Student: The target is a DUF4911 domain-containing protein from Desulfovibrionaceae: MYIQIAPSDIAIFRFLMEAVDNLALFTIADRFKGILLLRYSPHQEREFREFMNGLKQEIDIKFLPNPSNPA

The starting minibinder is: QRRRRRRRRYITRLYLRLLAVYRRLQAEGGPSDEEFFEILAPEADRILDEIIEDIEEELEDDPDDADEMIEEVRDQAIDAVPFFTRLFAEANA

In silico complex, binder last:
Amino acid sequence: MYIQIAPSDIAIFRFLMEAVDNLALFTIADRFKGILLLRYSPHQEREFREFMNGLKQEIDIKFLPNPSNPA
Amino acid sequence: QRRRRRRRRYITRLYLRLLAVYRRLQAEGGPSDEEFFEILAPEADRILDEIIEDIEEELEDDPDDADEMIEEVRDQAIDAVPFFTRLFAEANA
């Protein structure tokens, strides 16, 4: 899953993810554009989606299409 | 045991509420770095008190587990306040 957030929010996102025991692993795909790659276990997908839904209320998150299927 | 999921739920609530306070203060554009901490710390205490009450209610039949959960959430609040204070200072530097 690729997302885009403001570059200034990357530190906040990392801090939150670490505090929740890295519910997902994230990689900075493009620091200047704020593009992150998120990877999560299939059996934690529901909890991860609930976390992301709560986070969307405070951080402007754009969910990007998969690069191999950009539609 | 679902204790890890409960812990993540309470810690998530703590951090999202603190983030909302941070966003509000940042948008107001008014506080100095010292004023930001003086505003954030009481707000963090209020948020923490509310979460502690919810923990005690949810785990009223297991007070030892409730006490452990409260300590973990309190420890996270201790880490979060300096983080947001530093982040605010860096944004204004």
């Amino acid at each position: 899953m690729y997302i885009q957030i403001a570059p200034s929010d990357i530190a906040i996102f990392r801090f939150l993810m670490e505090a929740v025991d890295n519910l997902a692993l994230f990689t900075i795909a493009d620091r200047f554009k704020g593009i992150l790659l998120l990877r999560y276990s299939p059996h934690q997908e529901r909890e991860f989606r609930e976390f992301m839904n709560g986070l969307k209320q405070e951080i402007d998150i754009k969910f990007l299409p998969n690069p191999s299927n950009p539609a | 045991q679902r204790r890890r999921r409960r812990r993540r739920r309470y810690i998530t609530r703590l951090y999202l509420r603190l983030l909302a306070v941070y966003r509000r203060l940042q948008a107001e554009g008014g506080p100095s770095d010292e004023e930001f901490f003086e505003i954030l710390a009481p707000e963090a205490d209020r948020i923490l008190d509310e979460i502690i009450e919810d923990i005690e209610e949810e785990l009223e039949d297991d007070p030892d587990d409730a006490d452990e959960m409260i300590e973990e959430v309190r420890d996270q609040a201790i880490d979060a306040v300096p983080f947001f204070t530093r982040l605010f200072a860096e944004a204004n530097a």

Tutor: All structures and binding effects here are computed predictions, with no experimental measurement behind them.

Student: The first mutant is Y15L/L16A/L19H/F83G. Binder Y15 touches target F15, L16 and A19; binder L16 meets target G54, L55 and E58; binder L19 meets target I12, E58 and I59; and binder F83 covers target I12 and F15. What happens?

Tutor: It comes out behind in the prediction, so the starting design remains the baseline. No reliable binding arrangement emerges. Lost hydrophobic bulk is a likely cause, but no single substitution can be blamed.

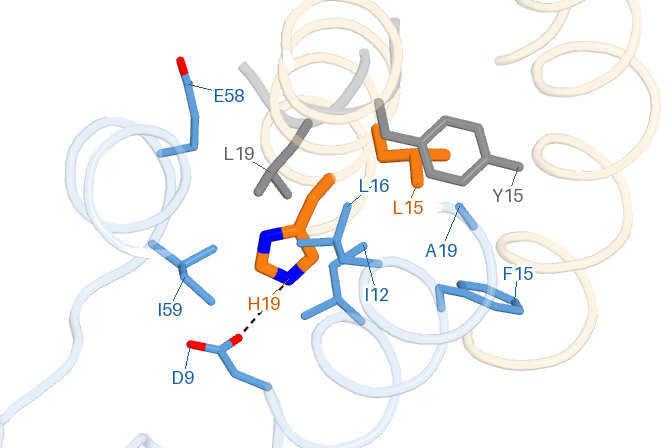
Binder L19H and Y15L near target I12, F15, L16 and E58, with old side chains gray, new ones orange and target residues blue. Only one of the repeated predictions is pictured each time, with dashes for its possible hydrogen bonds; the text goes by what most predictions agree on, which may be fewer bonds.

Student: What about T12G? Binder T12, in helix 1, rests against target F51.

Tutor: Predicted binding is essentially unchanged, and a tie leaves the baseline in place. Glycine only grazes target V20 and F51, and binder A80 loses target F15. Binder L16 now reaches F51, which may compensate.

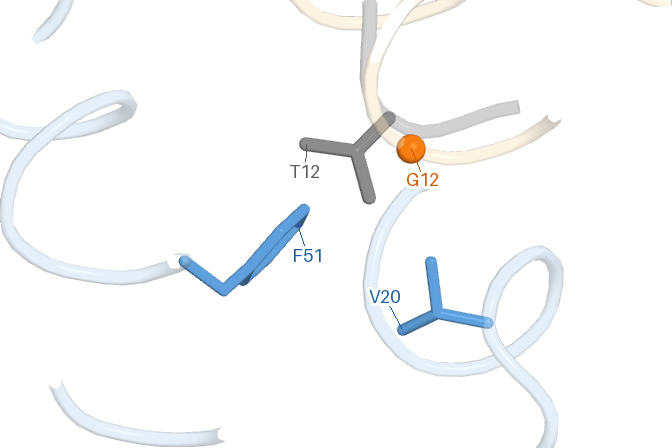
Binder T12G beside target V20 and F51.

Student: Binder L16 lies against target G54, L55 and E58. How does L16I fare?

Tutor: It is predicted to be neutral. Isoleucine keeps G54 and L55, though its E58 contact goes, as does binder A80's with target F15. Either aliphatic shape seems to suit this patch.

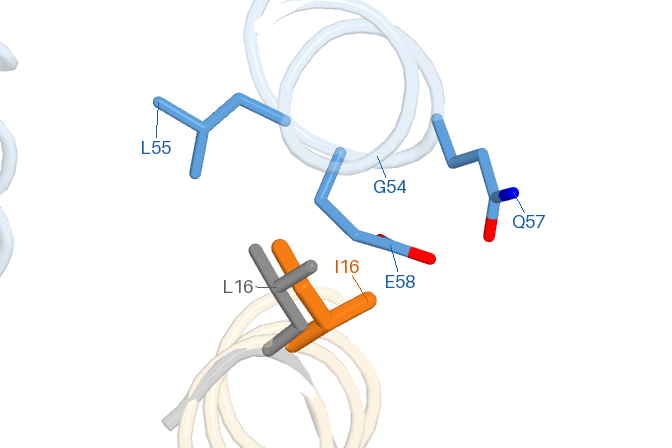
Binder L16I with target G54, L55 and E58.

Student: And R23H? Binder R23 forms a salt bridge with target D9 and a hydrogen bond to the backbone of target E58.

Tutor: It performs about equally in silico. Histidine gives up the salt bridge but rests on E58, hydrogen bonding to its backbone and side chain, perhaps an even trade.

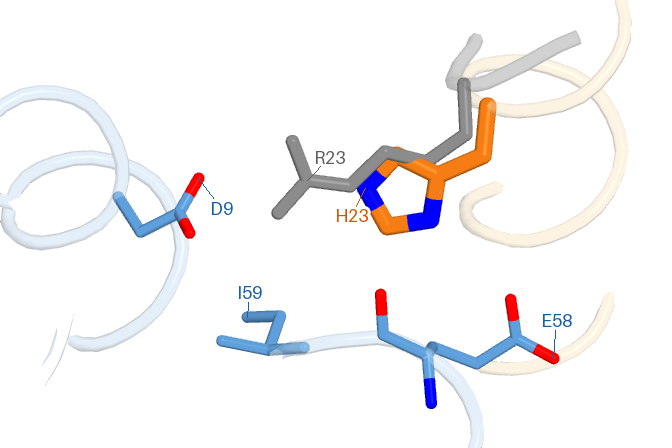
Binder R23H near target D9, E58 and I59.

Student: I11H/A80K changes binder I11, which touches target A19, and binder A80, which meets target F15 from helix 3. What follows?

Tutor: The pair is expected to reduce affinity, and the complex cannot be modelled with confidence. A long, charged lysine may fit poorly against F15, but its effect cannot be separated from the histidine's.

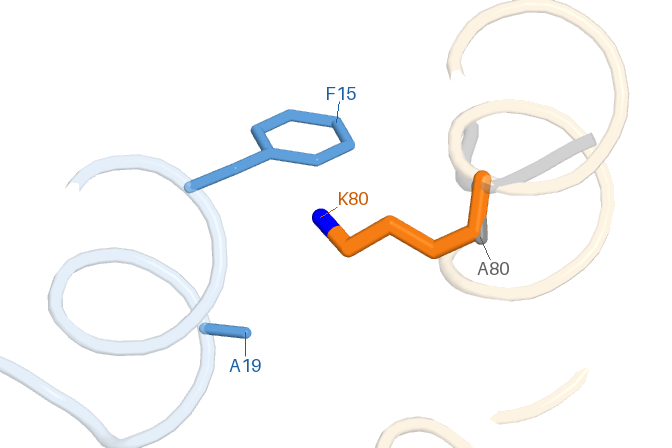
Binder A80K beside target F15 and A19.

Student: What does I11V do at that contact with target A19?

Tutor: It comes out level with the baseline in the prediction. Valine still touches A19, so isoleucine's extra carbon appears dispensable.

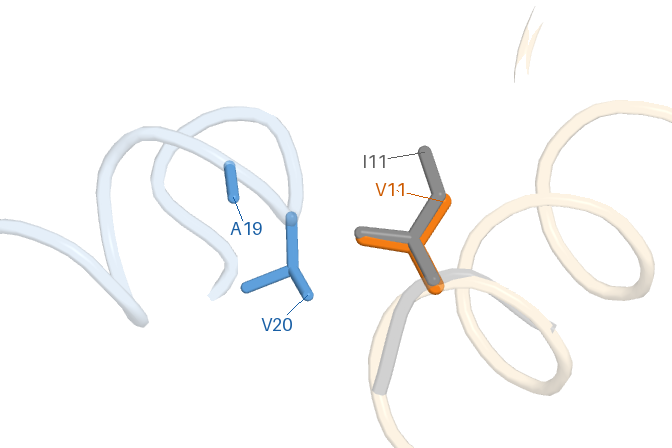
Binder I11V with target A19 and V20.

Student: R23M replaces the arginine that bonds to target D9 and the E58 backbone. What is the result?

Tutor: Little change in affinity is expected. Methionine only brushes target D9, I12, E58 and I59, and binder L19 loses target I59. This suggests that the arginine's bonds add little net stability, as is common where water competes for them.

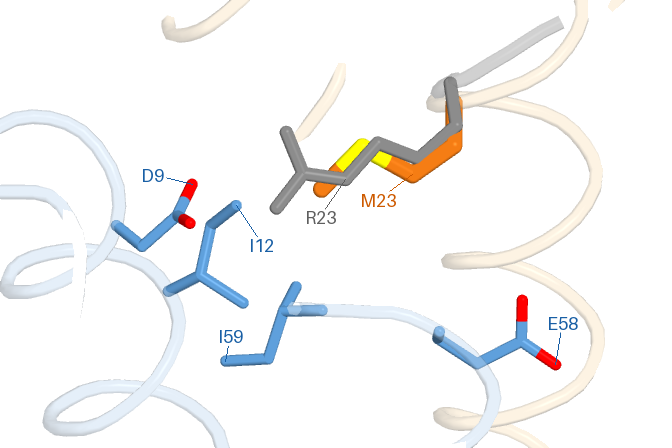
Binder R23M among target D9, I12, E58 and I59.

Student: Next is I11Q/F37E/P42R/Q76R. Binder I11 touches target A19, binder Q76 grazes it, and F37 and P42 in binder helix 2 have no lasting target contact.

Tutor: This mutant outperforms in silico and becomes the baseline. Q11 only skims target A19, while E37, R42 and R76 make no stable contact. The contacts do not explain the gain, and no one substitution can take the credit.

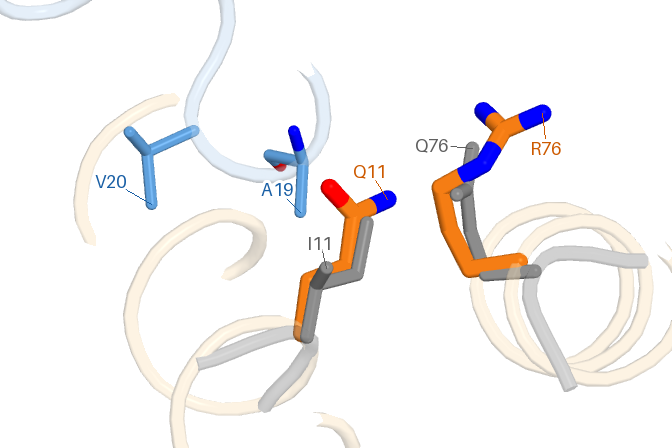
Binder I11Q and Q76R near target A19 and V20.

Student: Binder F83, in helix 3, sits on target I12 and F15. How about F83W?

Tutor: Predicted binding is reduced, so phenylalanine stays. Tryptophan keeps both contacts and adds target A11, but binder R5 loses target E47. The larger ring may shift the binder at a cost elsewhere.

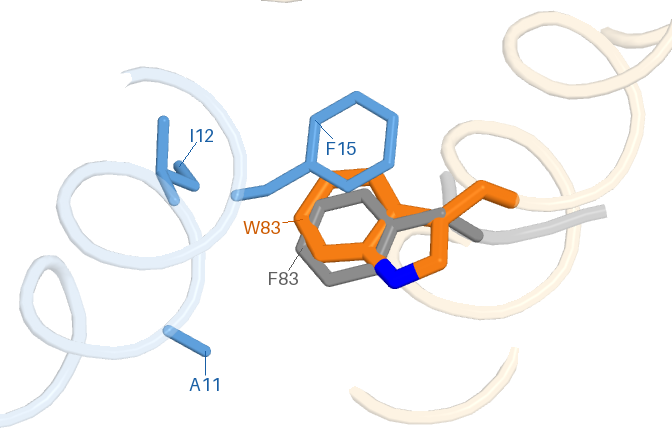
Binder F83W against target A11, I12 and F15.

Student: Binder A20 hardly reaches target E58. What does A20Q do?

Tutor: The prediction is neutral, and alanine stays. Glutamine lies against E58 and hydrogen bonds to it, but immobilizing a flexible side chain and shedding its water may cancel the benefit.

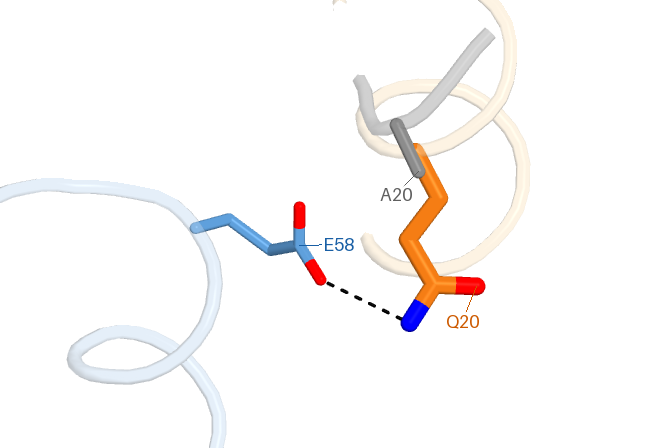
Binder A20Q beside target E58.

Student: And Y22P, where the binder's tyrosine lightly touches target I12?

Tutor: It falls far behind in the prediction, with no dependable placement on the target. Proline lacks the backbone hydrogen that helical bonding needs, so it may disrupt helix 1. Losing the tyrosine could also matter.

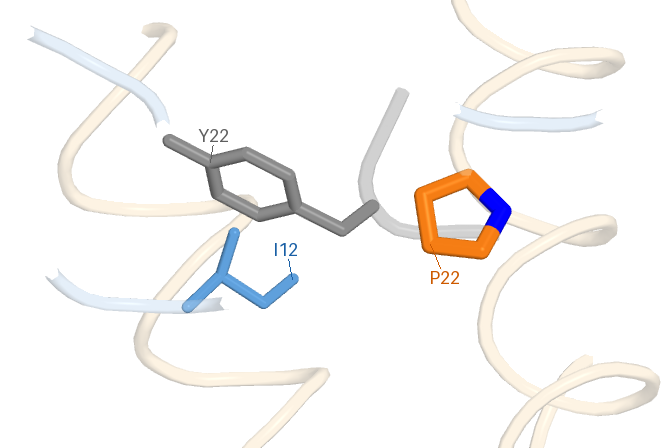
Binder Y22P near target I12.

Student: A20N/Y22I changes binder residues that graze target E58 and I12, respectively. How does it do?

Tutor: It is predicted to be strongly deleterious, again without a trustworthy complex. Both mutants lacking Y22 fare badly, hinting that its ring supports the binder's fold, although the asparagine may contribute here.

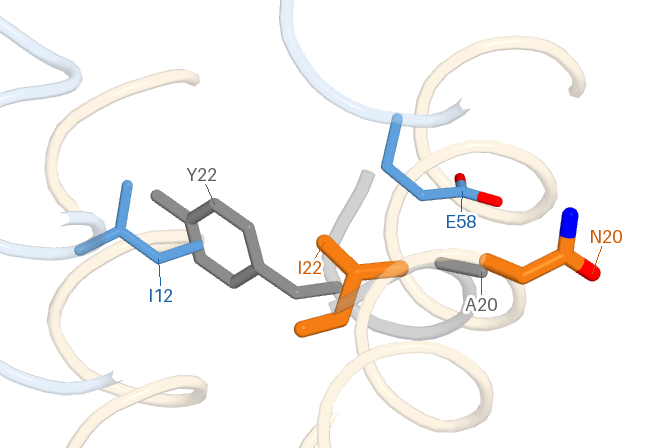
Binder A20N and Y22I with target I12 and E58.

Student: What of R23K/F88Y? Binder R23 pairs with target D9, while F88 in binder helix 3 has no persistent target contact.

Tutor: Predicted binding is improved, and both substitutions join the baseline. Lysine keeps the salt bridge, Y88 makes no steady contact, and binder L19 loses target I59. That gives no clear reason for the gain, which could come from either substitution.

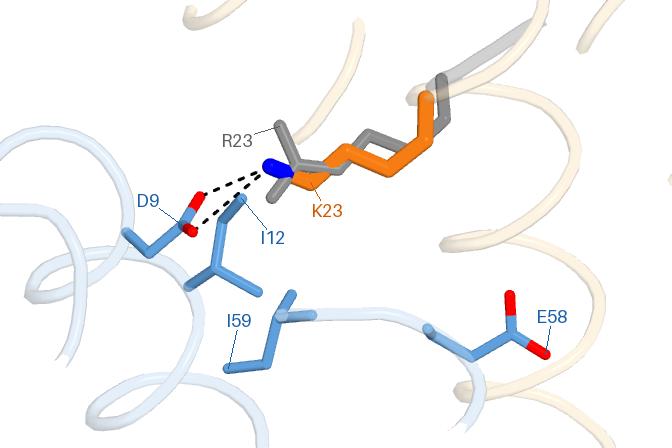
Binder R23K near target D9, I12, E58 and I59.

Student: Binder A91 lies in a loop, without stable target contact. What does A91R change?

Tutor: Affinity is expected to stay about the same, so it is not carried forward. Arginine does not engage the target either.

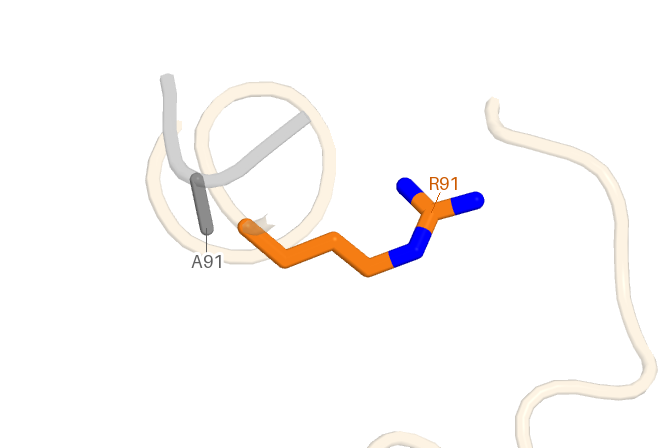
Binder A91R, with no target residue close enough to draw.

Student: What about Y15L alone, replacing the tyrosine on target F15, L16 and A19?

Tutor: It comes out ahead in the prediction and enters the baseline. Leucine keeps only target L16, but binder R76 now rests on target A19 and hydrogen bonds to its backbone. The smaller side chain plausibly makes room for that arginine, which the first mutant lacked.

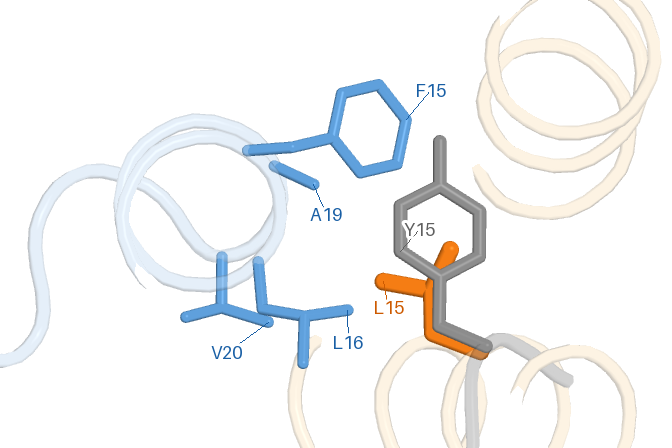
Binder Y15L with target F15, L16, A19 and V20.

Student: And A91R on this baseline, where the loop alanine still has no steady target contact?

Tutor: Here it is expected to enhance affinity, and it is kept. Arginine still finds no lasting partner on the target, so contacts offer no explanation. Its earlier neutral result argues against drawing a general rule.

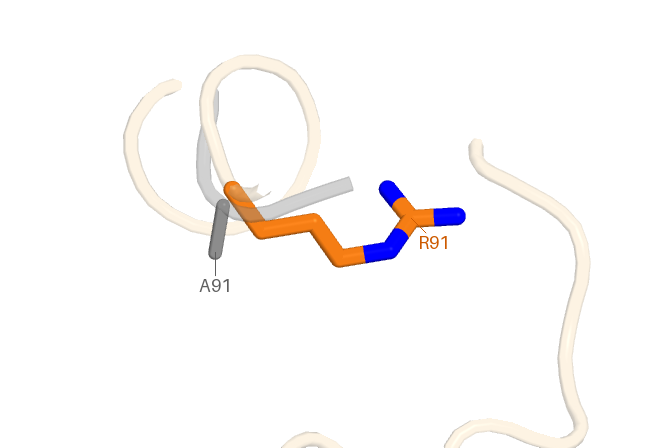
Binder A91R, with the target too distant to be drawn.

Student: Which design is best overall?

Tutor: The one carrying I11Q/Y15L/R23K/F37E/P42R/Q76R/F88Y/A91R, which comes out far ahead of the start in the prediction and has a confidently modelled interface: QRRRRRRRRYQTRLLLRLLAVYKRLQAEGGPSDEEFEEILAREADRILDEIIEDIEEELEDDPDDADEMIEEVRDRAIDAVPFFTRLYAERNA

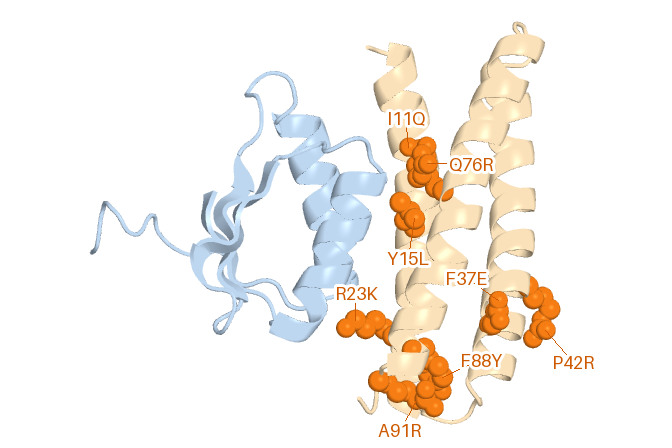
The final complex, with the target pale blue, the binder pale orange and side chains that differ from the start as orange spheres.

Student: So what does this target want from a binder?

Tutor: The predictions favor a hydrophobic center flanked by positive charges. On helix 1, binder T12 meets target F51, binder L15 meets target L16, binder L16 covers target G54 and L55, and binder L19 touches target I12 and E58. Binder R7, R8 and K23 form salt bridges with target D21, E47 and D9, respectively, and binder R5 also leans on E47. From helix 3, binder D79, A80, F83 and L87 cover the patch around target I12 and F15, while binder R76 reaches target A19.

In the binder, they favor leucine at 15 alongside R76, and phenylalanine over tryptophan at 83. Position 16 accepts leucine or isoleucine, 12 tolerates glycine, and 23 tolerates histidine or methionine. They argue against replacing Y22, especially with proline, against combining histidine at 11 with lysine at 80, and against stripping several central hydrophobic side chains at once.